# Fitting a nanobody to a bacterial DUF1579 protein

How do you grip a surface where bulky, oily side chains sit among acidic ones and exposed loop backbone? This site on a bacterial DUF1579 domain-containing protein poses that problem: a binder must cover nonpolar surface without leaving polar groups stranded. The structures here are predictions, and each outcome is a computer model's judgment of them, not a measurement.

Target sequence: MEIMNLSSSLAGHWRGTYRLILNWLPDPDFISDSDLSVKSVANGKFLVLDYDWQHEGASQDGLLLIGNVNKAQELTASWVDSWGMSGKIMNCNGTISQDGYISLLGAYEVPDHPDWGWRTEIHCPTADTLKITMYNISPEGEESLAVDSSYTRVNRTNDELTPEK

Starting nanobody: QVQLQESGGGLVQAGGSLRLSCAASGTTIVNKDSGWYRQAPGKEREFVAAILFDGGTYYADSVKGRFTISRDNAKNTVYLQMNSLKPEDTAVYYCAVPKSTMSSTADLFYWGQGTQVTVSS

The two are predicted to dock like this:
């Protein structure tokens, strides 16, 4: 079966929620509004996902660059976020399933500890909905959900909410 | 090398107050989450309080309303003000700081050596 065109499925503007999960707290869920912009760049070879969120009123943002999106092949990616990674870039490798699920696997350093894994999953349950989930992976392979974001596509027509320049 | 050093523990009568301090070196706590945990003899270490880098505070139900976490950025120190102490608050109290903002569990914390709090009836 043919793989779905990532650019046409993902490109556009999205609005929704970003849910950060800190399981070491008694109320672990931190939910904020999030805007996500997805652009096709470098002649369709890459997608750029550019999103914002908030934590306790402080503005946060992140960027995910995904490569090889014009091929039904192994994906590459780089991820940064103002909260996560503390100024370091996470490099990831991944795949896309026949039904359009993107799965990206990276790692991060922990001082005086083996590296931990980090898995990012992206899919569209419908043409106008998009989910991003991220998982912490212990060196032993245990996974726990760390981020759970859900978006609805923003209408691109003559809406009074057009972006300012 | 990150080091966390707790102080301010001791023996106090029920209903009394103590203020614990945790001085950090080798890292700053201004832009980091910090917390307090405690461990009574024969029990697992349990969450007490946290202050996140943006100033949000969180408490275990058993201490809410009696304990207050705060920090002094100039001294690179986090505090736990403990009021209306009860015998069940008797424990070793540990300061904790996540090693990474990616840490979503307590498995990835720096820990202090602990300070004993004993509340007599």

Residues are numbered sequentially along each chain, not by an antibody scheme. Each candidate is built on the best design so far and compared with it.

## D to V at position 33

The nanobody's D33, in CDR1, rests against target W24. Would nonpolar valine suit that ring better?

The ranking hardly moves, so aspartate stays. Valine touches the same tryptophan, apparently to no added benefit.

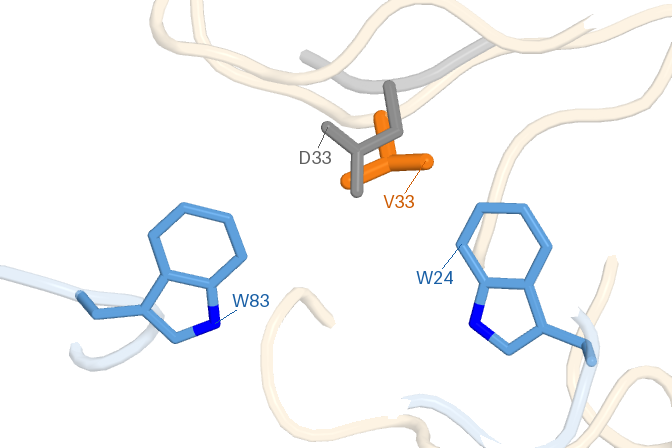
D to V at position 33 beside target W24 and W83, with the old side chain gray, the new one orange and target residues blue. Here and below, any dashes link polar atoms that lie close in one sampled model; the discussion ignores those that don't recur across predictions.

## F to Y at position 109

In CDR3, F109 also lies against target W24. What happens when tyrosine adds a hydroxyl to the ring?

This candidate ranks far worse and is dropped. It yields no reliable pose, so contacts cannot explain the result.

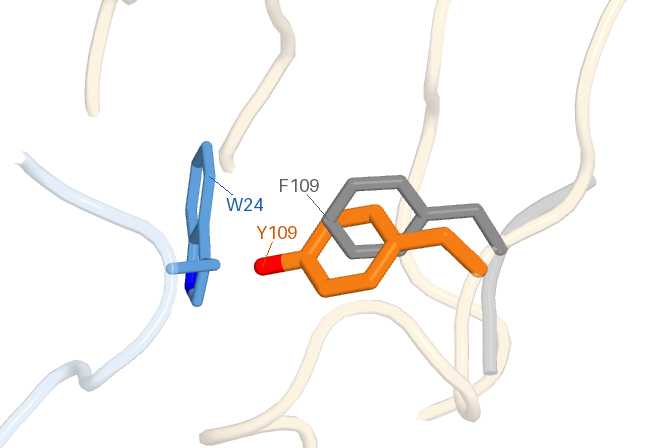
F to Y at position 109, with target W24.

## L to T at position 52, F to L at 53, D to W at 54, Y to D at 59

In CDR2, L52 touches target W24 and L25, F53 meets target W83, D54 meets target H55 and E56, and Y59 grazes target P26. Does replacing all four matter?

They rank about level with the start, and none is kept. T52 hydrogen-bonds to target E56 and W54 leans on target E56 and A58, while L53 has no steady partner and D59 stays marginal. Gains and losses may cancel.

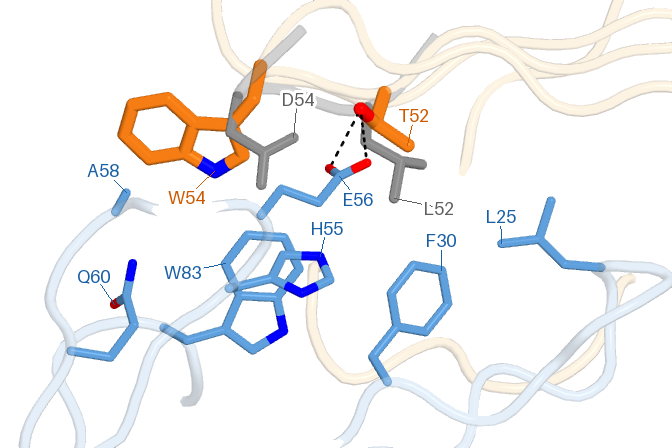
D to W at position 54 and L to T at 52, with target residues including L25, H55, E56 and A58.

## T to Y at position 101

CDR3's T101 only brushes the target stretch from W83 to S86. Can a larger tyrosine make more of it?

The design ranks worse, and threonine remains. Tyrosine reaches target G84 and M85, but binder M102 loses target G84 and binder L108 loses target V110 and H113. The ring may push its own loop out of place.

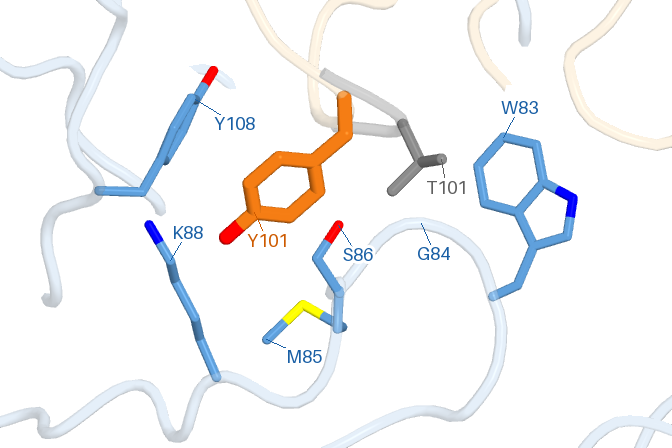
T to Y at position 101, with target W83 through S86, K88 and Y108.

## M to R at position 102

M102 in CDR3 nestles among target W79, G84, M85, Y108 and W118, its backbone hydrogen-bonded to target N136. How does arginine fare here?

It ranks worse and is discarded. Arginine keeps the aromatic contacts and even forms a salt bridge with target D81, but that probably fails to repay the cost of burying a charge.

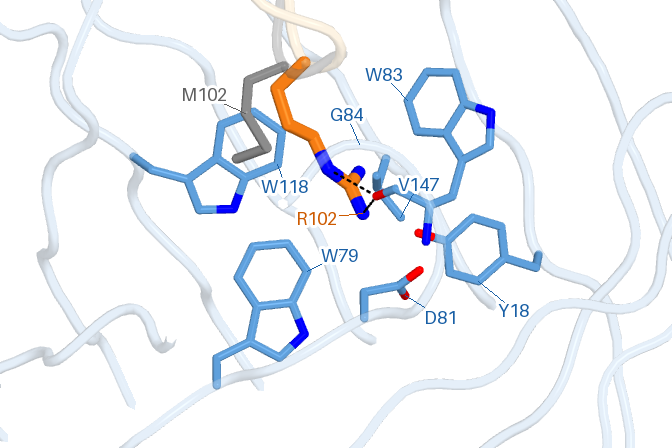
M to R at position 102, with target residues including W79, D81, W83 and W118.

## D to S at position 54

Back in CDR2, D54 sits against target H55 and E56. What does a small, neutral serine do?

Serine ranks better and is carried forward. It hydrogen-bonds to target E56, and CDR3 gains contacts with target W24 and W116, though others slip. Relief of repulsion between two acids is a likely reason. The earlier tryptophan also removed the charge, but its companion substitutions obscure the comparison.

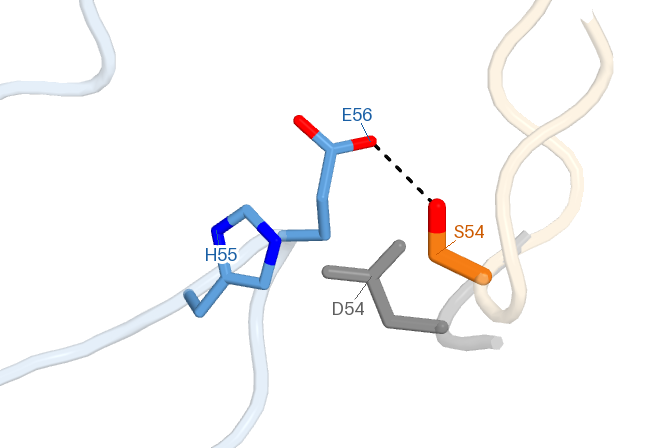
D to S at position 54, with target H55 and E56.

## S to T at position 100

CDR3's S100 makes only glancing contact with target Y108. Does threonine's extra methyl group register?

It does: the candidate ranks better and becomes the best design so far. T100 merely skims target Y108, E109 and P111, while binder F53 gains target H55, E56 and W83. Local contacts explain little, though the branched side chain may steady the loop.

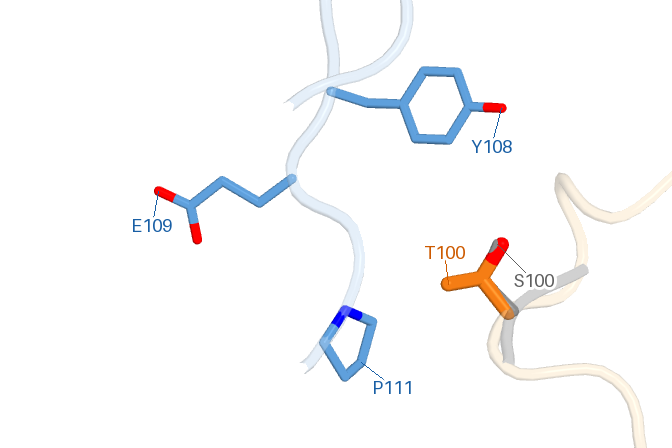
S to T at position 100, with target Y108, E109 and P111.

## S to A at position 54

The binder's S54 hydrogen-bonds to target E56. What if alanine removes the hydroxyl?

The ranking is essentially unchanged, and serine stays. Alanine still touches E56 without the bond, suggesting that losing aspartate mattered more than gaining a hydroxyl.

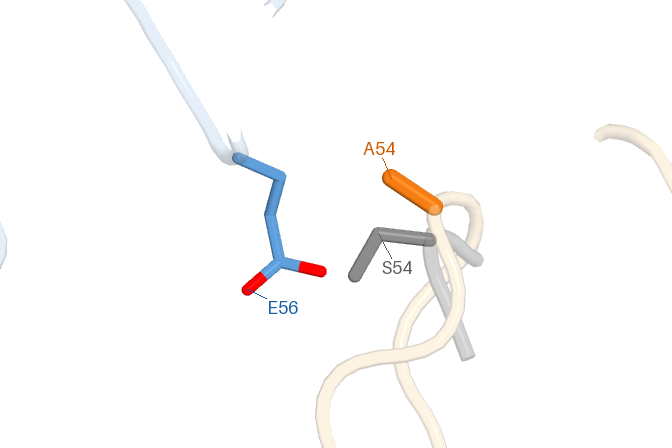
S to A at position 54, with target E56.

## D to L at position 33, G to Y at 56, T to I at 101, F to I at 109

Binder D33 and F109 touch target W24, CDR2's G56 grazes target E56, and binder T101 now hydrogen-bonds to target W83's backbone. How does a greasier set perform?

It ranks far worse and is set aside. L33 and I109 still meet target W24, Y56 remains peripheral, and I101 touches target W83 and G84. However, binder F47, A50 and L52 all lose W24. Disturbing that cluster may be the cost, though no single substitution can be blamed.

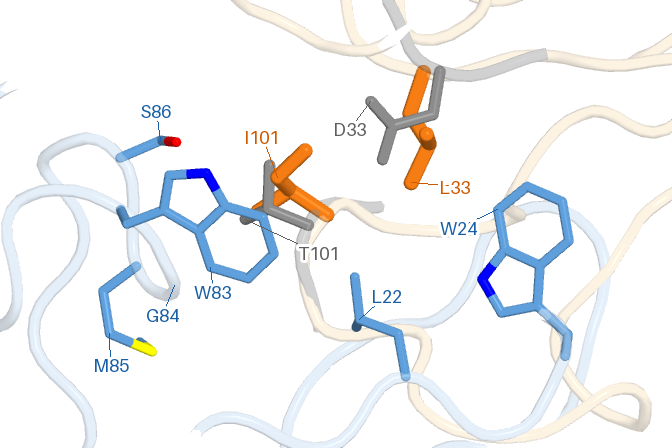
T to I at position 101 and D to L at 33, with target residues including W24, W83 and G84.

## K to R at position 99

K99 in CDR3 lies against target V110 and hydrogen-bonds to the backbone of target P111. Is arginine, with the same charge, any different?

Arginine ranks better and is kept. It preserves both contacts and adds target H113 and a bond to target D112's backbone, while binder Y110 also engages D112. Its broad guanidinium group probably spans this loop better than lysine's single amine.

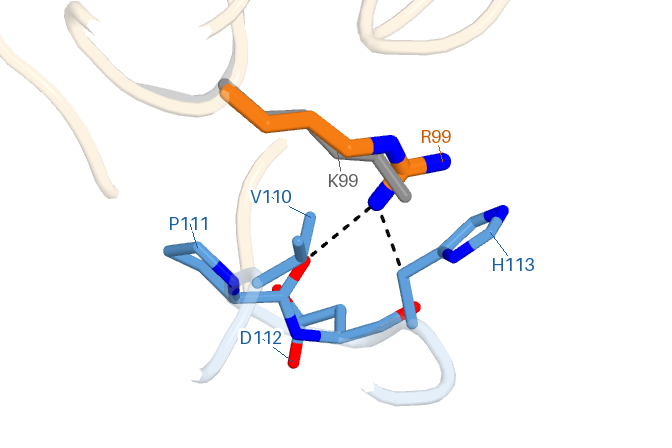
K to R at position 99, with target V110, P111, D112 and H113.

## Y to N at position 59, M to L at 102, S to P at 104, F to W at 109

On the binder, Y59 brushes target P26, M102 fills the aromatic pocket, CDR3's S104 bonds to target N23 and N136, and F109 meets target W24. What comes of changing them together?

The result ranks worse and goes no further. N59 has no stable contact, L102 loses target W79 and M85, and W109 keeps target W24. P104 touches target W116 and N136 but, lacking both backbone NH and hydroxyl, makes neither hydrogen bond. Several of these losses could contribute.

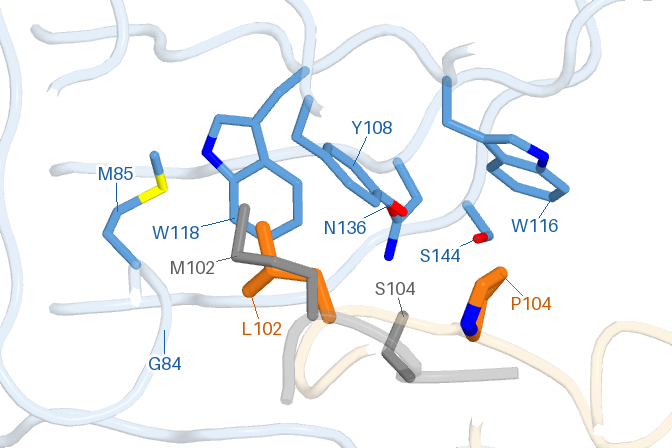
M to L at position 102 and S to P at 104, with target residues including Y108, W116, W118 and N136.

## G to Y at position 56, S to I at 103, A to L at 106, Y to L at 110

Binder G56 and A106 lightly touch target E56 and W24, respectively. In CDR3, S103's backbone bonds to target W24, and Y110 bonds to target D112. Do these four substitutions improve the fit?

Together they rank far worse, so none survives. Y56 and L106 press closer to their partners, but I103 and L110 lose the hydrogen bonds, and binder R99 lets go of target D112 and H113. The added packing seems a poor trade.

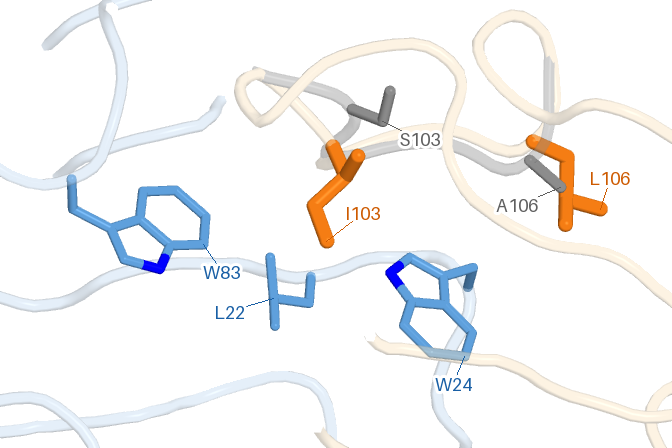
S to I at position 103 and A to L at 106, with target L22, W24 and W83.

## A to W at position 50, L to M at 52, T to G at 101, S to T at 104

In CDR2, A50 touches target W24, and L52 touches target W24, F30 and E56. In CDR3, T101 bonds to target W83, and S104 to target N23 and N136. What does redistributing their bulk achieve?

The candidate ranks better, and all four carry forward. W50 covers target W24 and L25, M52 retains target F30 and E56, and G101 nearly withdraws from contact. T104 keeps serine's bonds while adding target L22, W83 and A146. Extra packing with those bonds intact may explain the gain, but the credit cannot be divided.

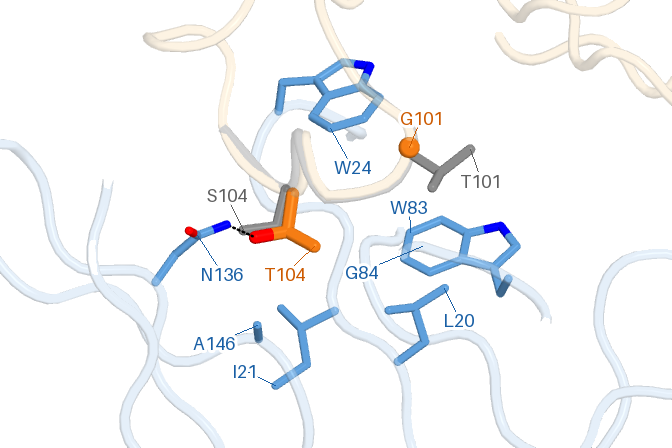
S to T at position 104 and T to G at 101, with target residues including W83, G84, N136 and A146.

## Y to M at position 59

The binder's Y59 scarcely reaches target P26. Would flexible methionine make a difference?

The two rank about equally, and tyrosine stays. Methionine is just as marginal, as might be expected at the interface's edge.

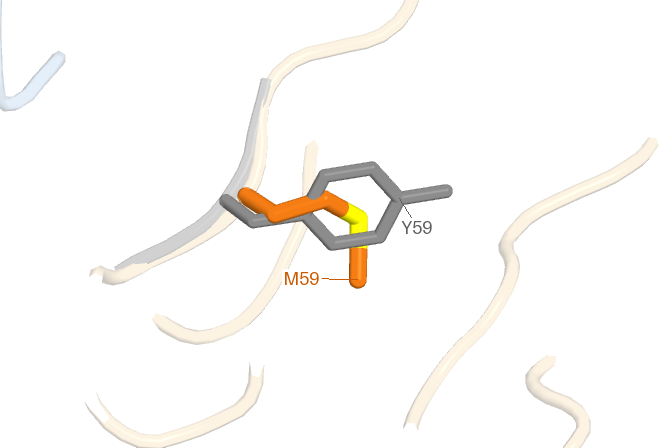
Y to M at position 59, with no target residue near enough to draw.

## F to L at position 109

Binder F109 still rests on target W24. Can leucine stand in for the ring?

Leucine ranks worse, leaving phenylalanine in place. It touches W24, but binder F47 loses that tryptophan and binder Y58 loses target L25. Given tyrosine's result too, this spot seems to prefer a flat ring without a polar tip.

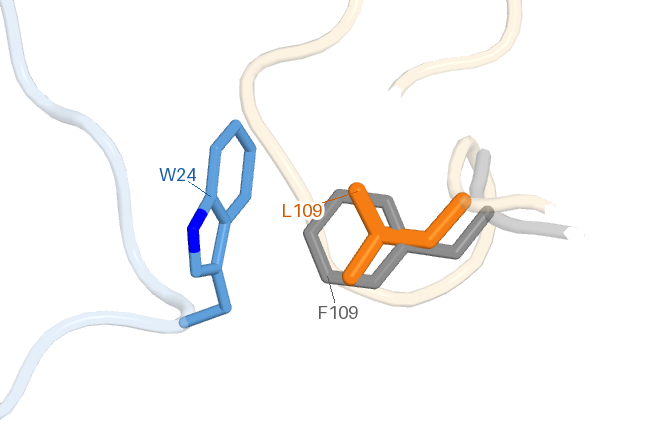
F to L at position 109, with target W24.

## What this target wants from a binder

The best design overall ranks far better than the start, with a confidently predicted interface. It carries A to W at position 50, L to M at 52, D to S at 54, K to R at 99, S to T at 100, T to G at 101 and S to T at 104.

Final sequence: QVQLQESGGGLVQAGGSLRLSCAASGTTIVNKDSGWYRQAPGKEREFVAWIMFSGGTYYADSVKGRFTISRDNAKNTVYLQMNSLKPEDTAVYYCAVPRTGMSTTADLFYWGQGTQVTVSS

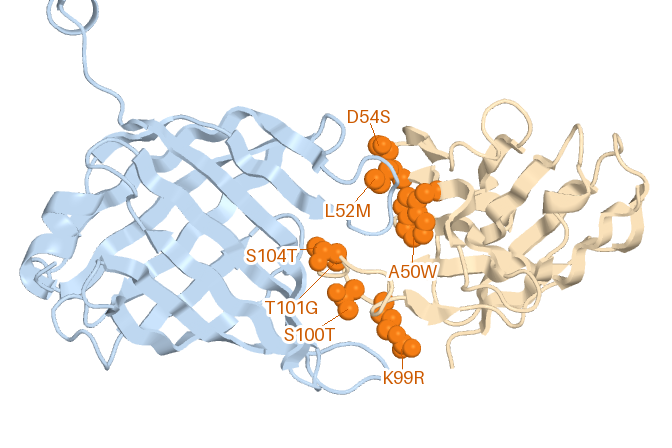
The final complex, with the target pale blue, the binder pale orange and side chains that differ from the start as orange spheres.

The predictions favor an aromatic cradle for target W24, built from framework Y37 and F47 plus the binder's W50 and F109. They also favor methionine at binder position 102, in the pocket lined by target W79, Y108 and W118.

For the polar patches, they favor a small, neutral residue at binder position 54 beside target E56, and arginine at 99 reaching the backbone of target P111 and D112. Threonine is preferred at 100. Another threonine at 104 combines packing with bonds to target N23 and N136, although it, like W50, appears only in a group of substitutions.

In the binder, the predictions argue against an acid at 54, tyrosine's bulk at 101, arginine at 102, and tyrosine or leucine at 109. They also disfavor combinations that add greasy contact at the expense of CDR3's hydrogen bonds to the target loop around D112.